# A nanobody against a hemerythrin-like protein

The target is a hemerythrin-like domain-containing protein from unclassified Elusimicrobiota, possibly shown as a single domain.

Target sequence: MSMQKLSWDQSYSVGVAELDSHHQELFKLLNHFLDLAGKDYKSEVVTEALTKMTQYACLHLDREEELLREHGYPNFAGHKEQHARYKAKTVELCMGLMAGKSDTPAEIGSFLRDWWNGHVLKNDMEYKSFLNEKGVR

Starting nanobody: QVQLVESGGGLVQAGGSLRLSCGASGTISSFFYMGWYRQASGKQRELVASIVAAGLLHYADSVKGRFTISRDNAKNTVYLQMNSLKPEDTAVYYCKAARLRGNRPIDYWGQGTQVTVSS

The predicted pose of the binder on its target:
């Protein structure tokens, strides 16, 4: 299936070195999951990869929200809501996986790839100039 | 072989609180899914709260803001803190742990603990 990976390059930079490094690691973890979800690997290997990515993602989202809140980002509530929707959809898909749906790993992979690509390139990019103006780089 | 044992149930007045515990004989951090379910007399078992992918929380609408699921990996225990209890919360509460083998869930269930909320 077309489980196209994400390759971080400078066009993904949100102007904050710490957050850029998180996004790079997230892309690596996501790509590992995509490899497993697109192949016939054992399910515990697939769910372990998903768990590691999800744990890292939650730590990153918490840190990102902390930075935005600390500096008074005007659209903090809207940005946090997008993170909440990501978490809610991830729960929905993971519960489907636990119900034994045969297509669920690939569906999860497609969601994660599209969500992270769009979120970083659009929504995270919106805070770039704001944080840089506050001296956060 | 994983065994789950619930405790903390009992009789409580409406508006009161209870904390349920689910102790595991195996390592709970290895489970993709941990959750609490409840079954009222004559009704189907329903999901109350869950932890998926070792960190994402989900709550049934009827318990949001009142119940909190958590886990302590060091004690191999999952908790359900139940506040502002209502008579409608009366049920047998079950702990579930799950992981996949192939495309099939392997589920472990506790024996259940009774929670009775009096008006």
């Amino acid at each position: 299936m077309s489980m196209q990976k994400l390759s971080w390059d400078q066009s993904y930079s949100v102007g904050v070195a710490e957050l850029d490094s998180h996004h790079q690691e997230l892309f690596k973890l996501l790509n590992h999951f995509l490899d497993l979800a697109g192949k016939d690997y054992k399910s515990e290997v697939v769910t372990e990869a998903l768990t590691k990515m999800t744990q890292y993602a939650c730590l990153h989202l918490d840190r990102e929200e902390e930075l935005l809140r600390e500096h008074g980002y005007p659209n903090f509530a809207g940005h946090k809501e997008q993170h909440a929707r990501y978490k809610a959809k991830t729960v929905e898909l993971c519960m489907g996986l636990m119900a034994g749906k045969s297509d669920t790993p690939a569906e999860i992979g497609s969601f994660l790839r599209d969500w992270w690509n769009g979120h970083v390139l659009k929504n995270d990019m919106e805070y770039k100039s704001f944080l840089n103006e506050k001296g956060v780089r | 072989q994983v065994q789950l044992v619930e405790s903390g149930g009992g009789l409580v007045q409406a508006g009161g609180s209870l904390r349920l515990s689910c102790g595991a004989s195996g390592t709970i951090s290895s489970f993709f899914y941990m959750g609490w379910y409840r079954q009222a007399s004559g009704k189907q078992r329903e999901l109350v709260a869950s932890i998926v992918a070792a960190g994402l929380l989900h709550y049934a609408d009827s318990v949001k803001g009142r119940f909190t699921i958590s886990r302590d990996n060091a004690k191999n225990t999952v908790y359900l803190q139940m506040n502002s209890l209502k008579p409608e919360d009366t049920a047998v509460y079950y702990c579930k742990a799950a992981r996949l083998r192939g495309n099939r869930p392997i589920d472990y269930w506790g024996q259940g603990t009774q929670v009775t909320v009096s008006s």

The site is largely helical. At the start, the binder's CDR1 meets target Thr47, Leu50, Cys94, Met95 and Met98. CDR2 covers the surface around target Thr54 and Val91, while CDR3 reaches the target's loop residues Ser43 and Gly100. Numbering is sequential along each chain and follows no antibody scheme.

Every structure and outcome here is predicted, and none rests on a binding measurement. Each round makes mutations in the template, the best binder so far.

## CDR2 and the CDR3 tip

What happens when L56R in CDR2 joins L100F and R101Y in CDR3? The combination is predicted to be severely damaging and is dropped. In the template, binder Leu56 nestles among target Thr54, Cys58, Lys87, Thr90 and Val91, while the backbones of binder Leu100 and Arg101 hydrogen-bond to target Ser43. The variant cannot be placed reliably. A charge in leucine's partly nonpolar niche may be costly, but no single mutation can be blamed.

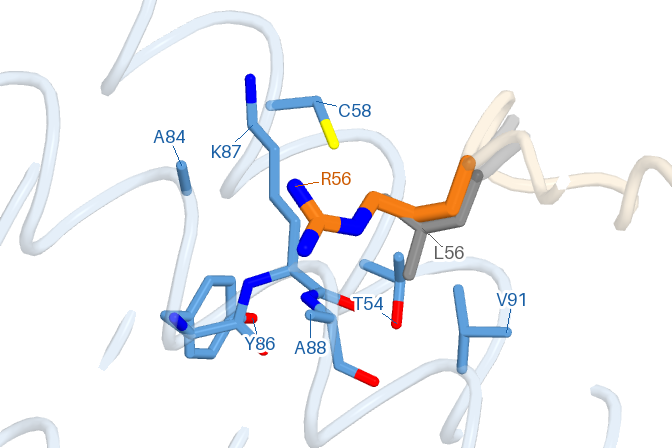
L56R, laid onto the template's pose near target Thr54, Cys58, Lys87 and Val91, with the old side chain gray, the new one orange and target residues blue. Here and below, any dashes link polar atoms that lie close in one sampled model; the description keeps to bonds found in a majority of the models.

How does H58Y in CDR2 fare? It comes out far ahead in the prediction and becomes the template. Histidine rested against target Val91, whereas tyrosine only grazes Val91 and Met95. Elsewhere, binder Asn103 gains hydrogen bonds to target Ser43, while binder Leu56 and Pro105 lose target Cys58 and Ala99, respectively. The local contacts do not explain so large a gain, which may be indirect.

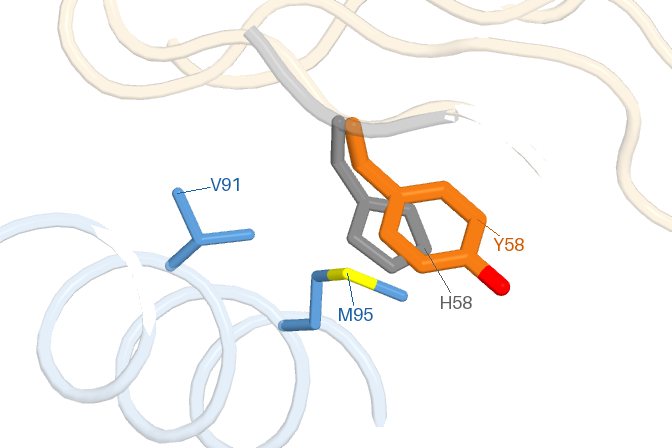
H58Y beside target Val91 and Met95.

What about A53Q in CDR2 with N103H in CDR3? This pair underperforms badly in silico. Binder Ala53 lay against target Thr54, and binder Asn103 hydrogen-bonded to target Ser43. Glutamine may crowd the helix, or histidine may miss those bonds, but the variant yields no dependable structure to tell us.

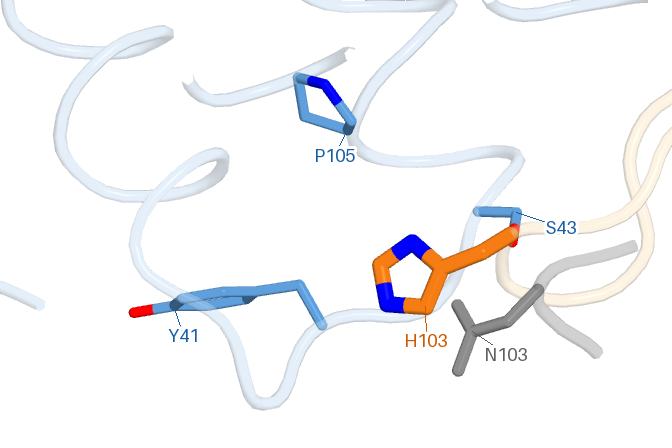
N103H, laid onto the template's pose near the target's Tyr41, Ser43 and Pro105.

## The central helical face and its rim

What does a leucine in each CDR do, through Y33L, A53L and A98L? The trio is predicted to destabilize the complex greatly. Binder Leu33 and Leu98 turn faint contacts into packing against target Met95 and Met98, respectively. Binder Leu53 keeps alanine's contact with target Thr54 and adds Leu50 and Cys94. However, binder Phe32 loses target Leu50, and CDR3 gives up contacts with target Leu97 and Gly100. The added bulk may displace neighbors that already fit.

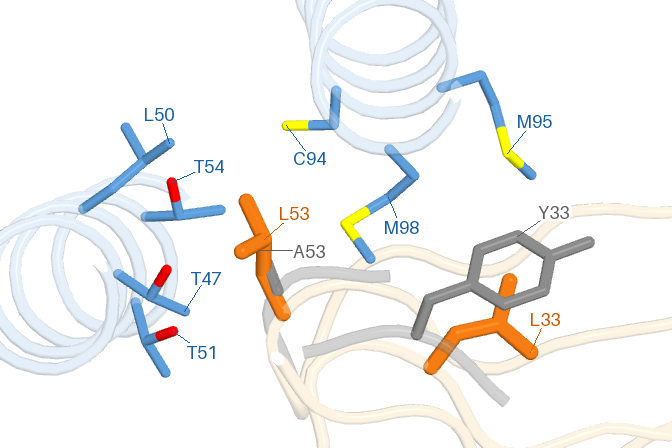
A53L and Y33L among target Leu50, Thr54, Cys94, Met95 and Met98.

Does L57I in CDR2 make a difference? It falls far behind in the prediction. Both isomers merely brush target Val91. Farther away, binder Asn103 loses its hydrogen bonds to target Ser43, although binder Arg99 and Leu100 gain contacts with target Glu44 and Lys42, respectively. Isoleucine branches closer to the backbone and could alter the loop's shape, but the contacts at this position offer no explanation.

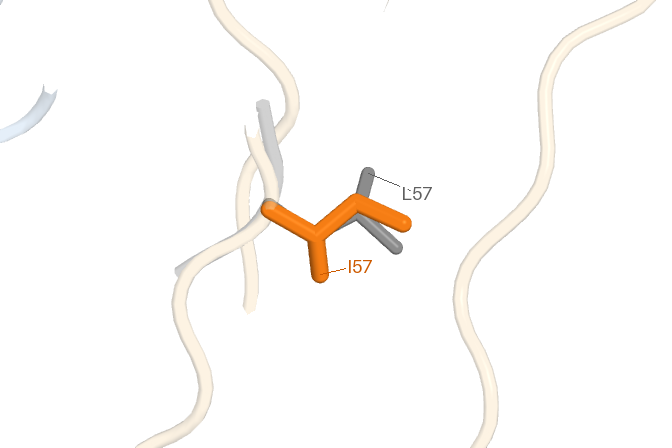
L57I, with no target residue near enough to draw.

What follows from Y33V in CDR1? The mutation is predicted to be tolerated, with no clear gain, so the template stays. Tyrosine skimmed target Met95 and Met98, and valine skims only Met98. Binder Asn103 also loses a hydrogen bond to target Ser43. The aromatic ring appears dispensable here.

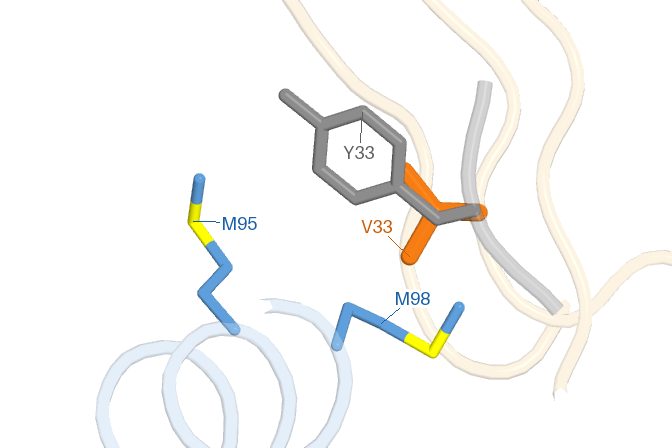
Y33V near target Met95 and Met98.

How does the complex respond to R99I in CDR3? The predicted effect is strongly destabilizing. Arginine lightly touched target Glu44 and Met98, while isoleucine finds no lasting partner. The binder shifts, and its Leu100 stops packing against target Ser43 and Thr47. A long, positive side chain near the target's acidic Glu44 may help position CDR3 even with little direct contact.

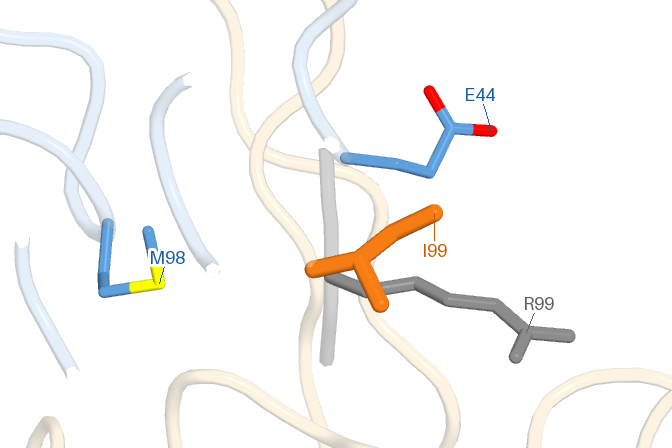
R99I near target Glu44 and Met98.

What comes of pairing L57P in CDR2 with N103G in CDR3? The pair outperforms the template in silico, and both mutations are carried forward. Proline, like leucine, only grazes target Val91. Glycine gives up asparagine's hydrogen bonds to target Ser43 and lies lightly beside Tyr41 and Lys42, so those bonds are evidently not essential.

CDR2 also resettles: binder Ala53 moves from target Thr54 to Thr51, binder Ala54 picks up Thr54, and binder Leu56 regains target Cys58. Proline restricts a backbone and glycine frees one, so loop shape may be responsible, though their contributions cannot be separated.

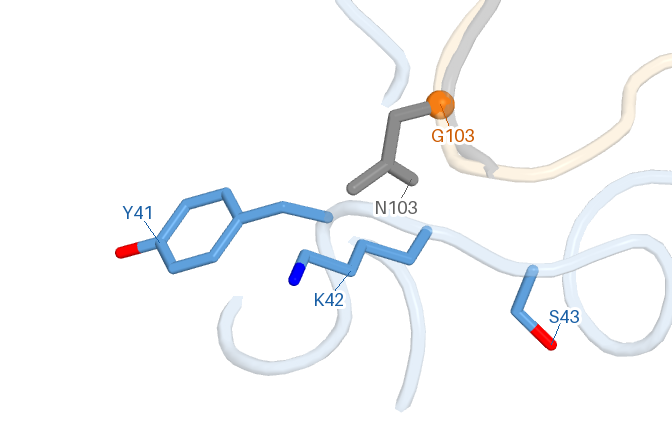
N103G beside target Tyr41, Lys42 and Ser43.

## Around the target's methionines

Where do Y33V, V52I and G102S, one in each CDR, leave the design? Together they are predicted to be advantageous, and all three enter the template. Binder Val33 now sits against target Met98, which tyrosine hardly reached. Binder Ile52 engages target Val91 and Cys94, where valine had only a glancing contact with Cys94. Binder Ser102, like glycine, just brushes target Lys42.

Binder Ser50 and Ala98 also settle against target Met95 and Met98, respectively, although binder Leu56 loses target Thr54 and Thr90. Compact aliphatic side chains may let this nonpolar patch fit more closely, but the credit belongs to the set.

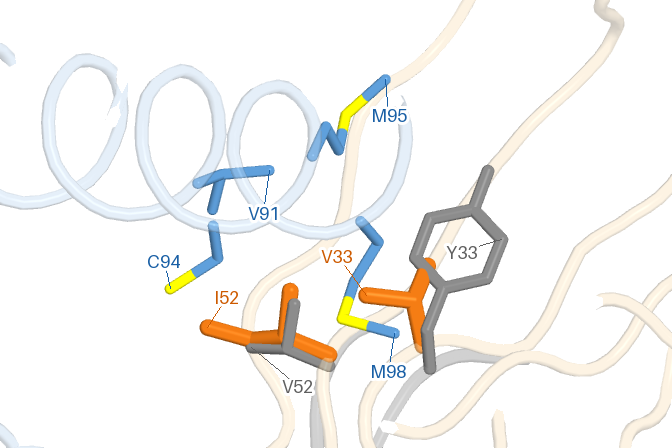
Y33V and V52I with target Val91, Cys94, Met95 and Met98.

What is the effect of S50T in CDR2 with S102N in CDR3? The variant comes out about level in the prediction and is not adopted. Threonine keeps serine's contact with target Met95, asparagine loses the faint touch on target Lys42, and binder Ala98 slips off target Met98. Both mutated positions seem to accept a slightly larger neutral, polar residue.

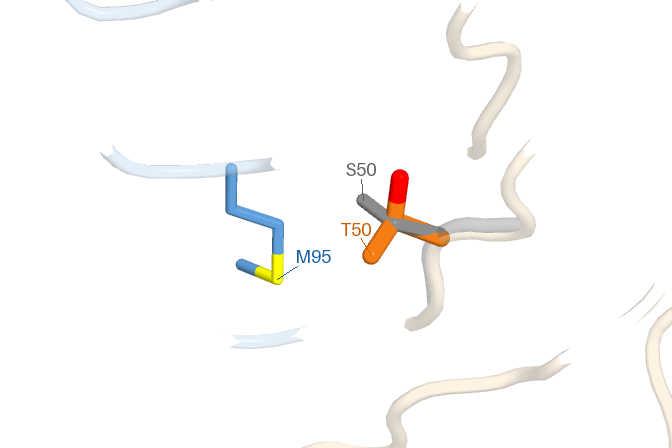
S50T beside target Met95.

How do F32I, L56F and A98L, spread across the three CDRs, perform? They underperform by a wide margin in silico. Binder Phe32 spanned target Thr47, Leu50, Cys94 and Met98; binder Leu56 met target Cys58, Lys87 and Val91; and binder Ala98 met target Met98. No trustworthy arrangement emerges for the variant. Losing the bridging ring or crowding either other position could account for this.

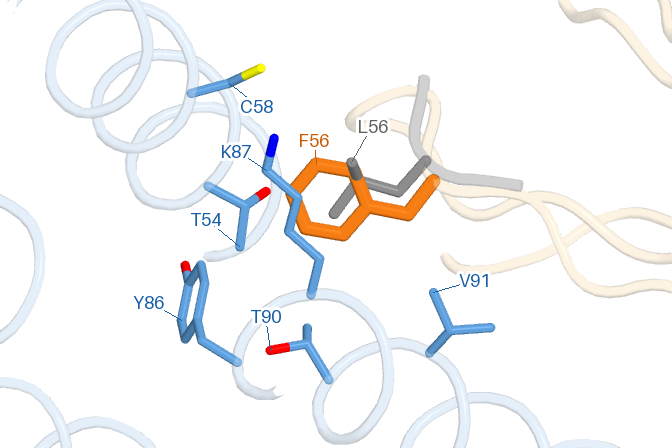
L56F among target Thr54, Cys58, Lys87, Thr90 and Val91.

What if CDR3 takes A98L, L100T and P105F together? The set is predicted to be highly damaging. Binder Leu98 and Phe105 keep their predecessors' contact with target Met98, and the new ring also reaches target Ser43 and Leu97. Binder Thr100 retains target Ser43 but trades Thr47 and Met98 for Glu44.

Meanwhile, the template's salt bridge from binder Arg99 to target Glu44 disappears, and binder Phe32 and Tyr58 lose target Leu50 and Met95, respectively. The new contacts seem to come at the expense of more useful ones.

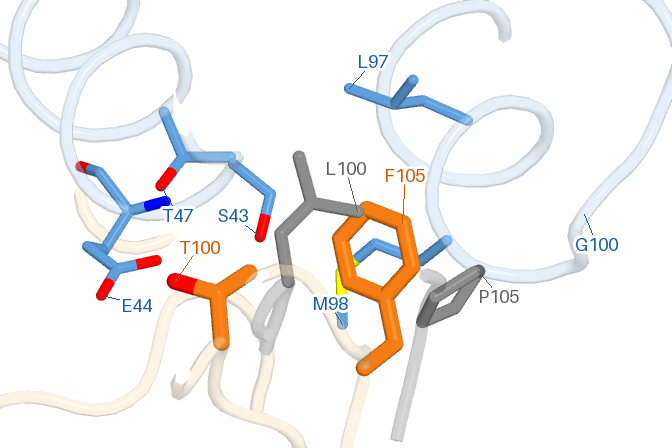
L100T and P105F near target Ser43, Glu44, Thr47, Leu97 and Met98.

What does S50R in CDR2 bring? It is predicted to destabilize the complex sharply. Arginine touches target Met95 as serine did, but binder Tyr58 loses that methionine and binder Ala98 loses target Met98. A long, charged side chain probably fits poorly against this nonpolar surface.

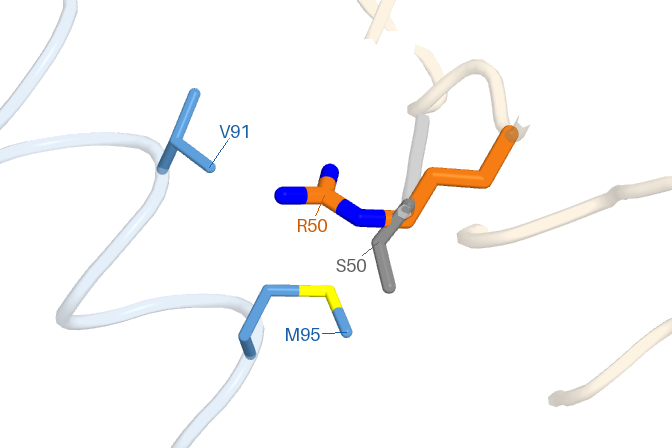
S50R beside target Val91 and Met95.

## Target Glu44 and the neighboring surface

How does A53F in CDR2 combine with R99K in CDR3? The pair comes out behind in the prediction. Phenylalanine contacts target Thr51 just as alanine did, gaining no partner for its size. Lysine loses arginine's salt bridge and only skims target Glu44 and Met98. Either the bulk or the missing charge pair could be the cause.

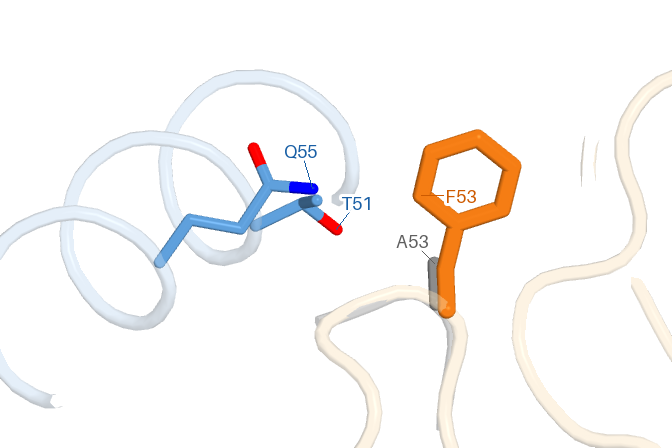
A53F near target Thr51 and Gln55.

And if R99K comes with S30G in CDR1 and S50N in CDR2? This combination is predicted to be tolerated, roughly matching the template without replacing it. Here lysine keeps the salt bridge to target Glu44. Glycine sheds serine's faint contact with that glutamate, and asparagine maintains the contact with target Met95. Lysine can therefore serve in some settings, which casts suspicion on A53F in the previous round without isolating it.

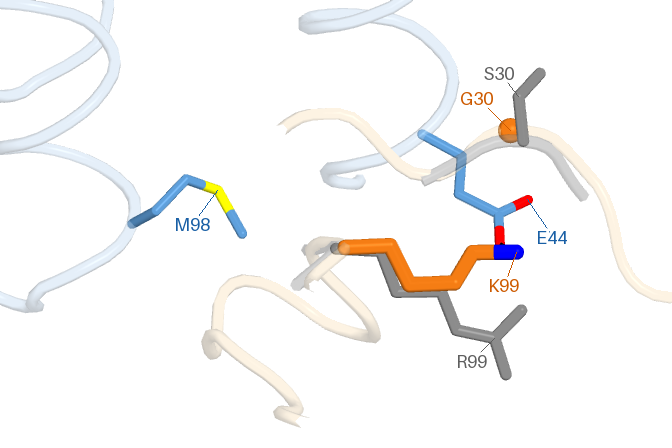
R99K and S30G with target Glu44 and Met98.

What does A98F in CDR3 do alone? It underperforms in silico and is set aside. The ring keeps alanine's contact with target Met98 and adds Leu97, which binder Phe32 now reaches too. Yet binder Phe32, Leu100 and Pro105 all lose target Met98. One large side chain appears to displace the group that surrounded the methionine.

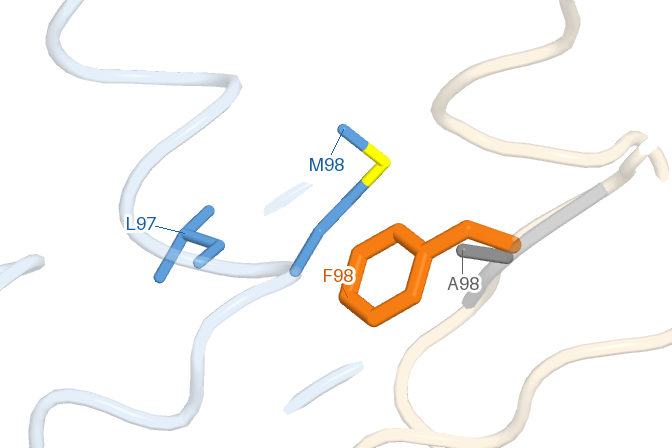
A98F beside target Leu97 and Met98.

## The whole interface

The best design carries Y33V, V52I, L57P, H58Y, G102S and N103G. It comes out far ahead of the starting nanobody in the prediction, and its interface is modelled with confidence.

Final sequence: QVQLVESGGGLVQAGGSLRLSCGASGTISSFFVMGWYRQASGKQRELVASIIAAGLPYYADSVKGRFTISRDNAKNTVYLQMNSLKPEDTAVYYCKAARLRSGRPIDYWGQGTQVTVSS

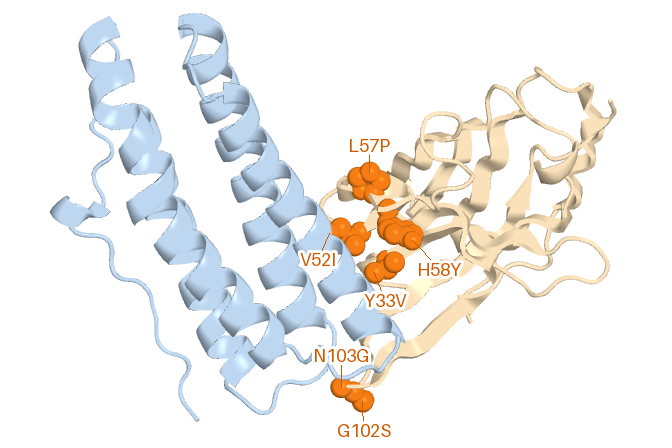
The whole final complex, with the target pale blue, the binder pale orange and side chains that differ from the start as orange spheres.

The predictions favor a closely fitted, mostly nonpolar surface over the target's helices. Binder Phe32 bridges target Thr47, Leu50, Cys94 and Met98, and binder Val33, Ala98, Leu100 and Pro105 gather around that methionine. Medium aliphatic side chains at binder positions 52 and 56 cover target Val91 and its surroundings. Target Met95 is best served by a small, neutral residue at binder position 50 and by tyrosine at 58, the only mutation to bring a gain on its own.

At the polar edge, the predictions favor a positive residue at binder position 99 opposite target Glu44, which also accepts a hydrogen bond from binder Ser29. Binder Pro57 and Gly103 are favored as a pair, while positions 30 and 102 appear more permissive.

In the binder, the predictions argue against arginine at 50, isoleucine at 57 or 99, and bulk at 98. They also discourage enlarging Ala53 or replacing Phe32, Leu56 or Leu100, although that evidence comes only from combined mutations. Above all, they favor preserving the shared packing around the target's methionines over adding a large side chain that displaces its neighbors.